An arginine on a loop of the target, the second of two in a row, is the landmark of this site on glutathione S-transferase from Pseudomonadota. The binder is a helical miniprotein of 66 residues. All structures and outcomes described here are computed predictions, and none has been measured.

Target sequence: MPHPILYSFRRCPYAMRARMGLLLAKRSVMLREILLKNKPADMLAASKKGTVPVLILNDGSVIDESLDIMQWALQQNDPANLLCIDNPSIQSDIDALIATCDGEFKGWLDKYKYADRHPDFPEEYYRQQGMHFLNVLEERLSTSNYLLGTAPTLADYAIFPFIRQFAHVDRQWFEQSSYPKIQDWLTKHLESDVFSKVMAKYPLWLDNHESFLFE

Starting binder: SQEEKMIEELKEEDPYLDEDDVEFFREYYKEYGPSTEEDYKKFYKFFTNYLNGDQKALEIFKEMVQ

Folding the sequences together gives this model.
Amino acid sequence: MPHPILYSFRRCPYAMRARMGLLLAKRSVMLREILLKNKPADMLAASKKGTVPVLILNDGSVIDESLDIMQWALQQNDPANLLCIDNPSIQSDIDALIATCDGEFKGWLDKYKYADRHPDFPEEYYRQQGMHFLNVLEERLSTSNYLLGTAPTLADYAIFPFIRQFAHVDRQWFEQSSYPKIQDWLTKHLESDVFSKVMAKYPLWLDNHESFLFE
Amino acid sequence: SQEEKMIEELKEEDPYLDEDDVEFFREYYKEYGPSTEEDYKKFYKFFTNYLNGDQKALEIFKEMVQ
């Protein structure tokens, strides 16, 4: 009974998405932990992207987009109804929030992280551009416990790893910011049991060619 | 030393820092470690971007210092 193979770097927010989707769907995989400096040849052969996460299914097919891995897992088993299958309006909102996160917000986040490489504007300009998305999230969290209601959806789990990354660019600024609902929401996710399992340390695949059951 | 001070600072900021991360930091510091205070800030920032999961952080840093 072979499990799918997941190549992962636990610190990568895209890999965090994949790990969370698998855990929340209760879908077991054989985890191959990597470091970005030493990407396995078999991973690179399976995925033209060459980035983690990479999920290799039993039939040899490959899923190498983090959101696709989450959706693949939850489409098989979604005990918390994170996909919101009976609510097209919420599904549309989920899709829109994630699209903004992965597009516009991620673009500004990259420039905020690497402002030295983007000298046209100071670092705080790029932070301010990213704050447009934070304003949207703060407003939603001011009226509900999670981004789209009283319970989390796919949007919460797909987005919070990137908000974590934003917060870490300037931790003091974020702690002192006007985003108390985001801070509470982020803390709740970062202290959750699922995130603790996401960040669990495994020996590196390339050290001993060992993979580990991740469940 | 400056290297050890950086490691202690990383440990304080990142509850998930582990021995593999520290070993990698020492390898990278040995090869690309900063010689000036300005270089120290750049080195530290790019390494923390790596720790925050940016898949291209190390290649970006290598390009900047070469």
């Amino acid at each position: 009974m072979p499990h799918p193979i997941l190549y992962s770097f636990r610190r990568c927010p895209y890999a965090m998405r994949a790990r969370m989707g698998l855990l929340l769907a209760k879908r077991s995989v054989m985890l191959r932990e990597i470091l970005l400096k030493n990407k396995p040849a078999d991973m690179l052969a399976a995925s033209k992207k060459g980035t983690v996460p990479v999920l290799i299914l039993n039939d040899g097919s490959v899923i190498d987009e983090s959101l696709d891995i989450m959706q693949w897992a939850l489409q098989q088993n979604d005990p918390a109804n994170l996909l919101c299958i009976d609510n097209p309006s919420i599904q549309s909102d989920i899709d829109a929030l994630i699209a903004t996160c992965d597009g516009e917000f991620k673009g500004w986040l990259d420039k905020y992280k690497y402002a030295d490489r983007h000298p046209d504007f100071p670092e705080e300009y790029y932070r301010q551009q990213g704050m447009h998305f934070l304003n949207v999230l703060e407003e939603r969290l001011s009226t509900s416990n999670y981004l789209l209601g009283t319970a989390p959806t796919l949007a919460d789990y797909a987005i919070f790893p990137f908000i974590r990354q934003f917060a870490h660019v300037d931790r003091q600024w974020f702690e002192q910011s006007s985003y108390p609902k985001i801070q509470d929401w982020l803390t709740k996710h970062l202290e959750s049991d699922v995130f603790s399992k996401v960040m669990a340390k495994y020996p590196l695949w390339l050290d001993n060619h060992e993979s580990f059951l991740f469940e | 030393s400056q290297e050890e001070k950086m490691i202690e600072e990383l440990k304080e900021e990142d509850p998930y820092l582990d021995e593999d991360d520290v070993e990698f930091f020492r390898e990278y510091y040995k090869e690309y470690g900063p010689s000036t205070e300005e270089d120290y800030k750049k080195f530290y920032k790019f390494f923390t971007n790596y720790l925050n999961g940016d898949q291209k952080a190390l290649e970006i840093f290598k390009e900047m210092v070469q």

That arginine is the target's Arg11, which forms a basic patch with Arg10 and Lys201. In the starting model, the binder's first loop and second helix face this patch, while its third and fourth helices reach the target's Tyr114. Each trial makes one swap in the incumbent, the best binder so far.

## Trial 1: G53Y

Problem: What happens when G53Y puts a tyrosine in the loop between the binder's third and fourth helices?

Solution: The variant scores far below the incumbent. Glycine lightly brushes the target's Phe9, Arg11, Cys12, Pro13 and Gln165, and with tyrosine no reliable complex is predicted. There is probably too little room for a ring.

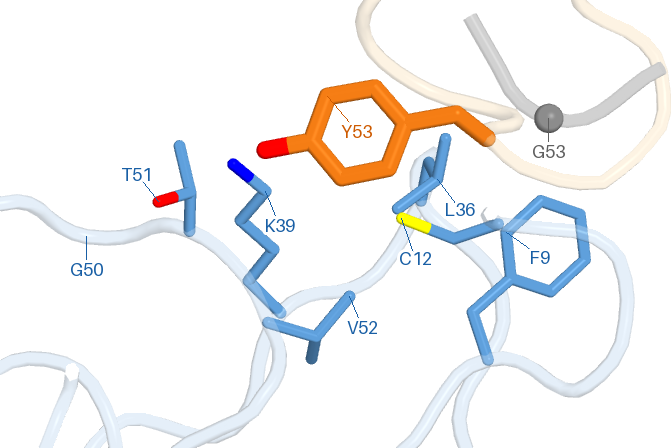
G53Y is overlaid on the earlier pose, with the old residue gray, the new orange, and target residues including Phe9, Cys12 and Leu36 blue. These views use one predicted model apiece and draw its polar contacts as dashes; only those that persist from model to model count as bonds in the text.

## Trial 2: K45Y

Problem: How does K45Y, in the binder's third helix, fare?

Solution: It scores below the incumbent. Lysine forms a salt bridge with the target's Glu123, whereas tyrosine rests against the target's Lys113 and hydrogen-bonds to its backbone. The charge pair appears to be worth more.

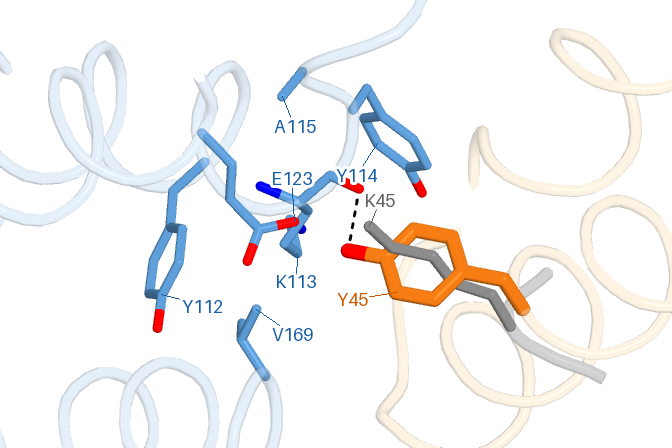
K45Y is shown with target Tyr112, Lys113, Tyr114 and Glu123.

## Trial 3: L17E

Problem: L17E adds an acid to the binder's first loop. What follows?

Solution: The design scores below the incumbent. Leucine only grazes the target's Arg11. Glutamate pairs with that arginine and makes a backbone hydrogen bond to the target's Lys201. However, salt bridges from binder Asp18 to target Arg10 and from binder Asp20 to target Lys201 disappear, which may outweigh the gains.

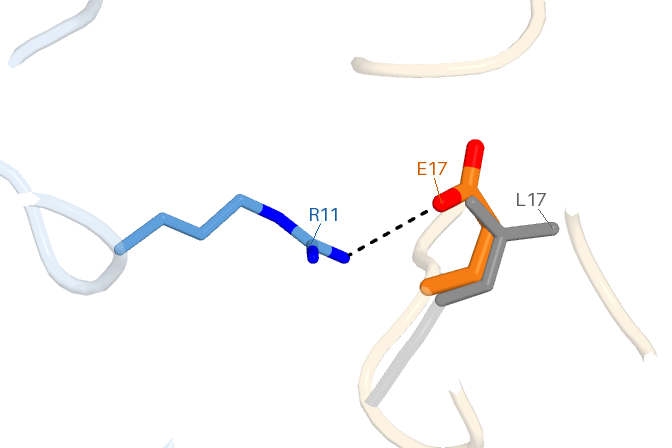
L17E appears beside target Arg11.

## Trial 4: M64L

Problem: What does M64L do near the end of the binder's fourth helix?

Solution: It scores about level with the incumbent and is not kept. Both side chains merely skim the target's Arg117, suggesting a peripheral position.

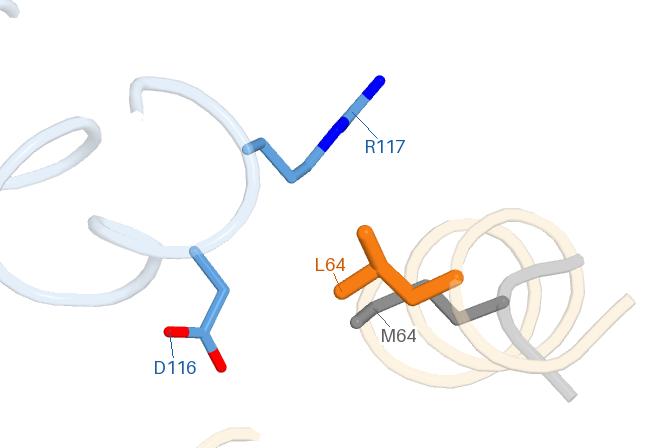
M64L is drawn with target Asp116 and Arg117.

## Trial 5: F46L

Problem: F46L trades a ring for a branched chain in the binder's third helix. How does it compare?

Solution: It scores above the incumbent and is carried forward. Phenylalanine lies against the target's Tyr114, which leucine hardly reaches, but binder Lys56 now packs there and the backbone of binder Ala57 hydrogen-bonds to it. Binder Gly53 also gains a backbone hydrogen bond with target Arg11, while binder Gln55 leaves target Thr51 and Val52. The smaller residue may let its neighbours settle more favorably.

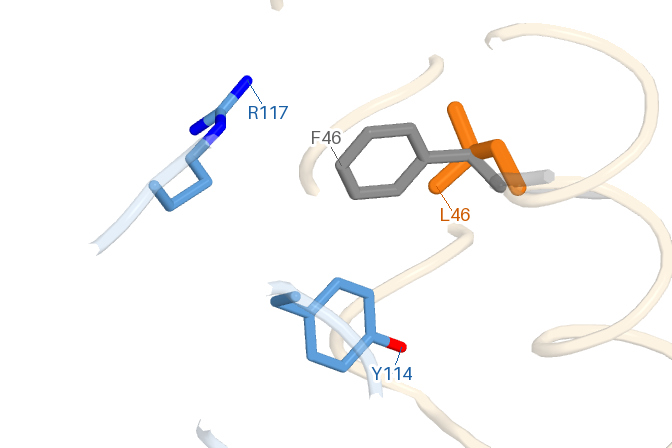
F46L is shown with target Tyr114 and Arg117.

## Trial 6: D18N

Problem: What comes of D18N, an acid-to-amide swap in the binder's first loop?

Solution: This design scores far below the incumbent. Aspartate bridges the target's Arg10 and Lys201, and the asparagine variant cannot be placed with confidence. Since the two side chains are similar in size, the missing charge is the likely cause.

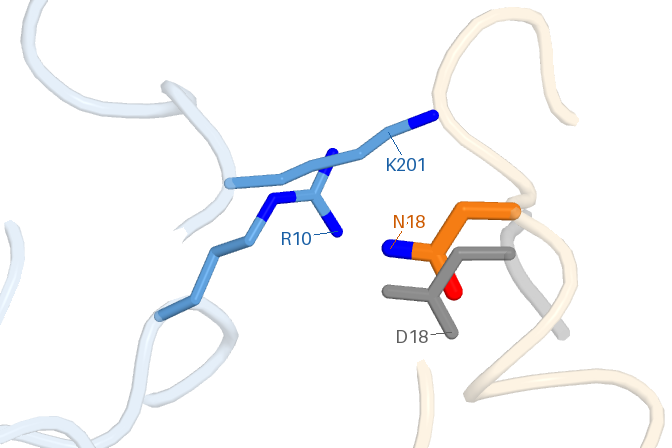
D18N appears with target Arg10 and Lys201.

## Trial 7: L58Q

Problem: How does the design respond to L58Q in its fourth helix?

Solution: It scores far below the incumbent. Leucine sits against the target's Leu36 and Lys37. Glutamine keeps those contacts and adds hydrogen bonds to their backbones, so the contacts alone do not explain the drop. Stripping water from an amide may cost more than those bonds return.

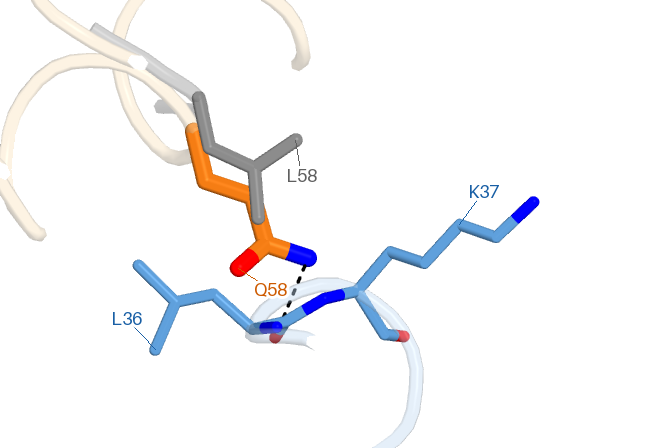
L58Q is drawn beside target Leu36 and Lys37.

## Trial 8: D54S

Problem: D54S places serine in the loop before the binder's fourth helix. What is the result?

Solution: The two designs score about the same, and the incumbent stays. Aspartate pairs with the target's Lys113 and both hydrogen-bonds to and leans on its Tyr114, but lies near its Asp110. Serine keeps just a hydrogen bond to that lysine. Lost attraction and relieved repulsion may cancel.

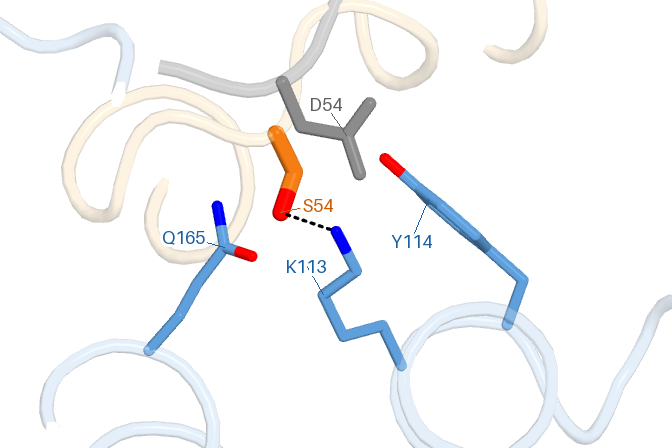
D54S is shown with target Lys113, Tyr114 and Gln165.

## Trial 9: Y16R

Problem: Where does Y16R, in the binder's first loop, leave the design?

Solution: With arginine it scores far below the incumbent. Tyrosine rests on the target's Met199 while its backbone hydrogen-bonds to target Arg10 and Arg11. The variant has no dependable bound arrangement, plausibly because a positive charge suits neither the methionine nor the nearby arginines.

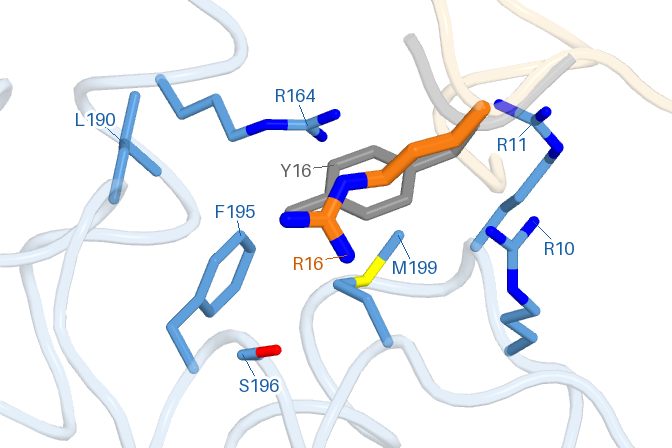
Y16R appears among target Arg10, Arg11, Phe195 and Met199.

## Trial 10: D54K

Problem: What if D54K puts lysine in the loop before the binder's fourth helix?

Solution: The result scores far below the incumbent. Aspartate engages the target's Lys113 and Tyr114, but with lysine the binder's placement becomes uncertain. Because serine is tolerated, the likely trouble is added bulk or repulsion from target Lys113, more than loss of the acid.

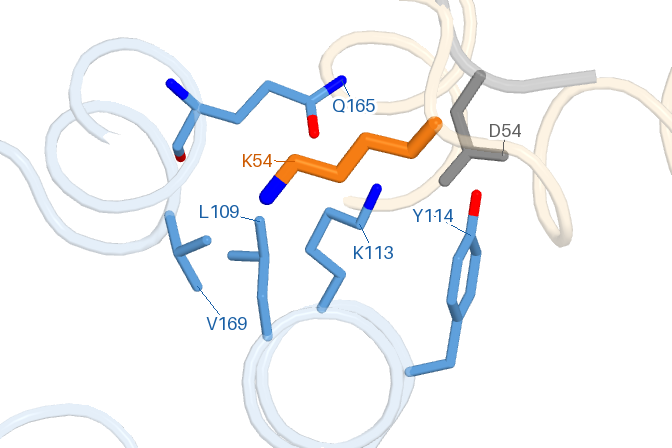
D54K is overlaid on the earlier pose near target Lys113, Tyr114 and Gln165.

## Trial 11: D21E

Problem: D21E lengthens an acid in the binder's second helix. What is the effect?

Solution: The variant scores far above the incumbent and replaces it, with F46L retained. Aspartate pairs with the target's Arg11, while glutamate reaches Arg10 as well, which probably drives the gain. New packing also joins binder Tyr16 to target Ser196, binder Thr48 to target His168, and binder Ala57 to target Tyr114. Binder Asp54 no longer sits close to target Asp110, though binder Phe24 loses touch with target Lys37.

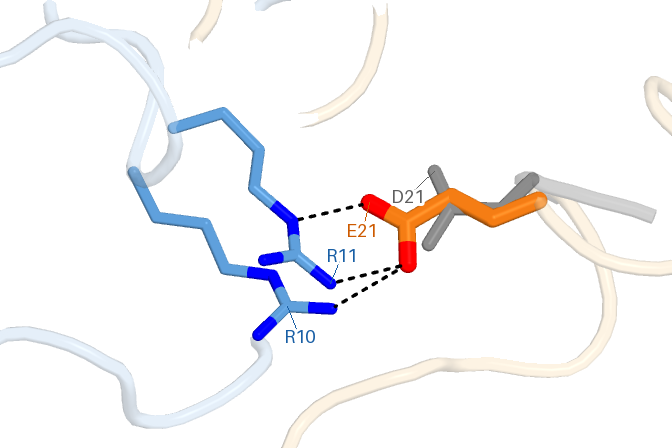
D21E is drawn with target Arg10 and Arg11.

## Trial 12: Q55N

Problem: How does Q55N, which shortens an amide in the binder's fourth helix, turn out?

Solution: It scores below the incumbent. Either residue contacts the target's Leu36, so the cost may be indirect: packing against target Ser196 and His168 shifts, with binder Tyr16 and Thr48 losing those partners, and binder Asp54 again approaches the like-charged target Asp110.

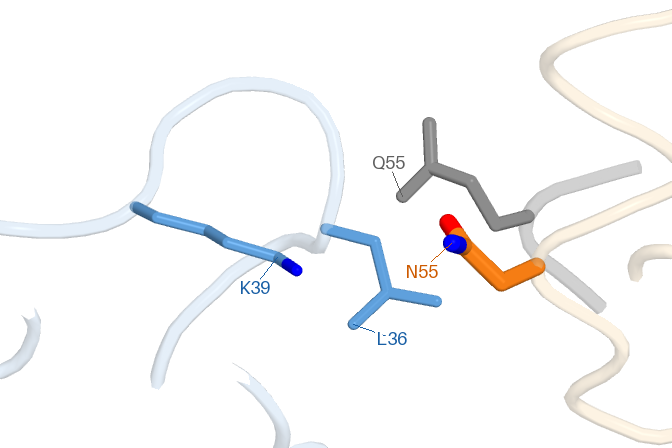
Q55N is shown beside target Leu36 and Lys39.

## Trial 13: L58T

Problem: What does threonine do in the binder's fourth helix, as L58T?

Solution: This swap scores far below the incumbent. Leucine now contacts the target's Lys37, and threonine touches Leu36 too, but binder Thr48 and Ala57 lose their packing. Taken with the glutamine result, this suggests a preference for a nonpolar side chain.

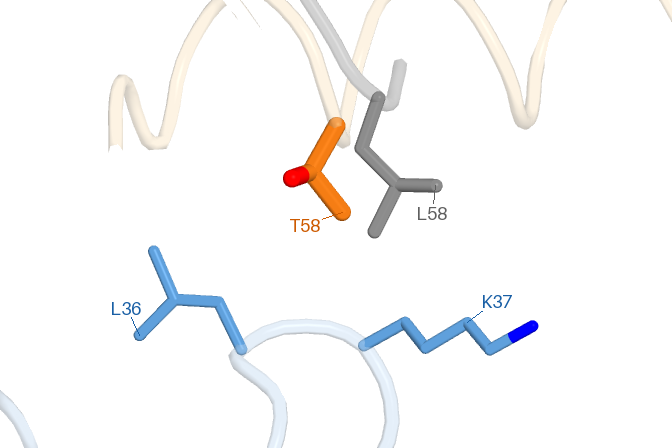
L58T appears with target Leu36 and Lys37.

## Trial 14: L17F

Problem: L17F brings a ring into the binder's first loop. How does it fare?

Solution: Phenylalanine scores below the incumbent's leucine. Neither does more than graze the target's Arg11, but packing on target Ser196 and His168 is lost. As glutamate also falls short, leucine may help shape this loop.

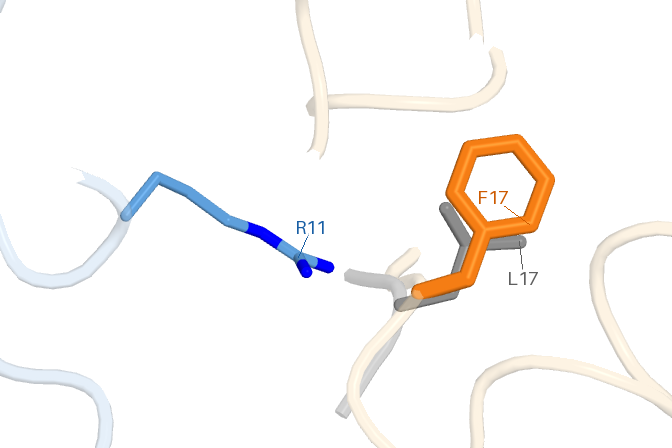
L17F is drawn next to target Arg11.

## Trial 15: T48K

Problem: What follows from T48K in the binder's third helix?

Solution: The design scores far below the incumbent. Threonine nestles against the target's His168, which lysine scarcely meets, and binder Tyr16 parts from target Ser196. A long, charged chain seems a poor substitute for a compact one here.

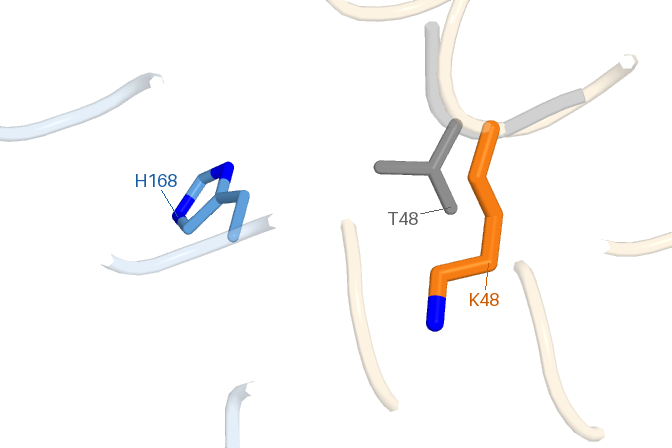
T48K is shown with target His168.

## Trial 16: K56D

Problem: K56D reverses a charge in the binder's fourth helix. What happens?

Solution: It scores far below the incumbent. Lysine lies against the target's Tyr114, whereas aspartate forms a salt bridge with target Arg117. Packing on the target's His168, Gln165 and Lys37 also goes. The new charge pair apparently cannot make up for the lost fit.

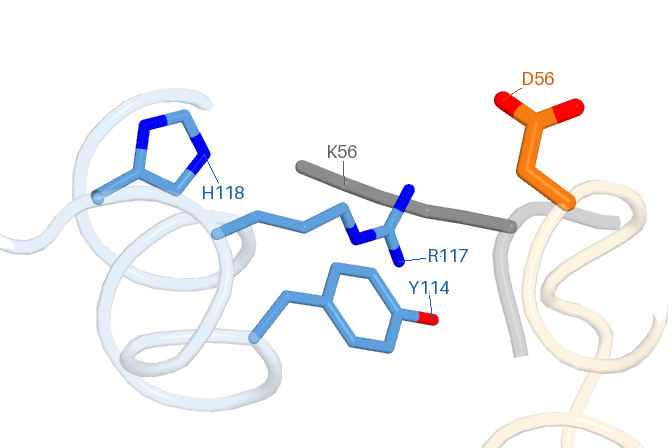
K56D appears with target Tyr114, Arg117 and His118.

## Trial 17: Y16K

Problem: How does Y16K, in the binder's first loop, compare?

Solution: The variant scores far below the incumbent. Tyrosine covers the target's Phe195, Ser196 and Met199, and lysine yields no trustworthy model of the complex. Like arginine, it presumably lacks the ring's fit and brings an unwelcome charge.

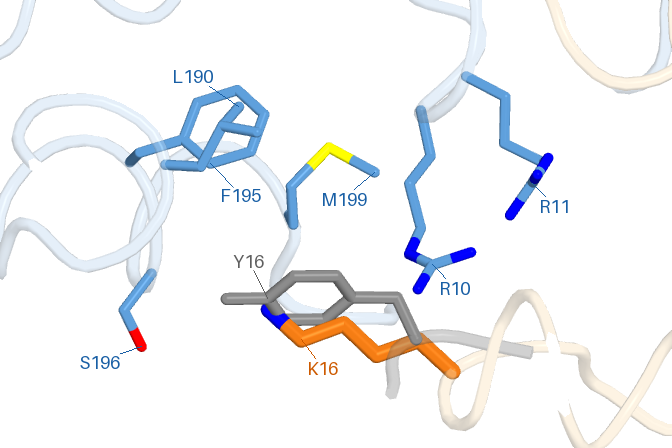
Y16K is drawn among target Arg10, Phe195, Ser196 and Met199.

## Trial 18: L51Q

Problem: What is the outcome of L51Q in the binder's third helix?

Solution: It scores far below the incumbent. Leucine presses against the target's Arg11, while glutamine leaves the binding mode unresolved. Arginine's hydrocarbon stem can accept nonpolar packing, which an amide may supply poorly.

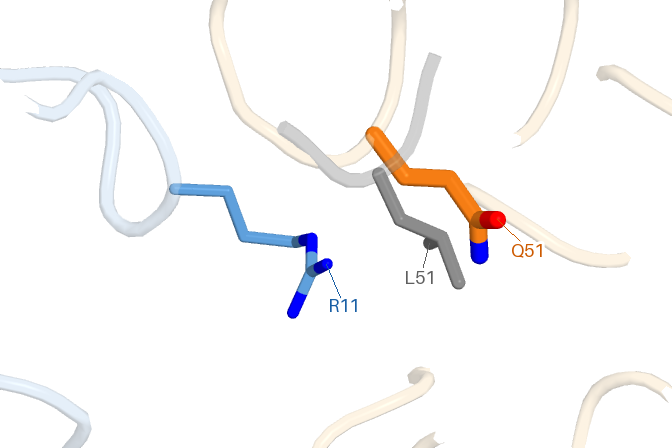
L51Q is shown beside target Arg11.

## What the target wants

The best design carries F46L and D21E. It scores far above the start, and its interface is predicted with confidence.

Final binder: SQEEKMIEELKEEDPYLDEDEVEFFREYYKEYGPSTEEDYKKFYKLFTNYLNGDQKALEIFKEMVQ

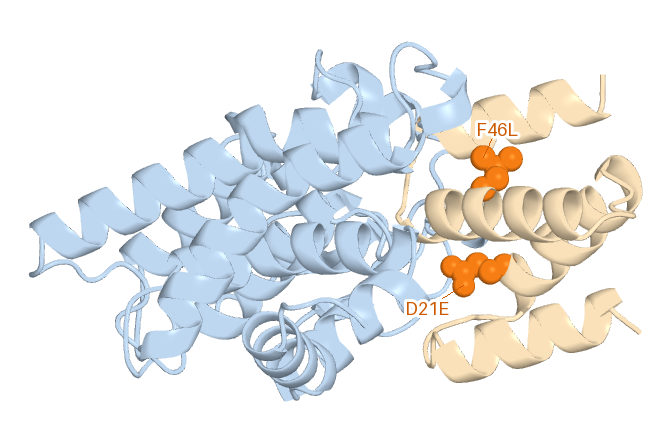
The final complex shows the target in pale blue and the binder in pale orange, with the F46L and D21E side chains as orange spheres.

The predictions favor well-placed acids facing the target's basic patch: binder Asp18 between Arg10 and Lys201, and binder Glu21 spanning Arg10 and Arg11. Around them, they favor close packing from the binder's aromatic Tyr16, compact Thr48, and nonpolar Leu51 and Leu58. Near the target's Tyr114, the binder does better with leucine than phenylalanine at 46, and with its lysines at 45 and 56 intact. Its Leu17, Gly53 and Gln55 are also worth keeping, while 54 accepts aspartate or serine and 64 methionine or leucine.

The predictions disfavor positive charge at binder positions 16, 48 and 54, bulk at 53, and polar replacements at 51 and 58. They also count against new salt bridges, as at 17 and 56, that come at the expense of existing contacts.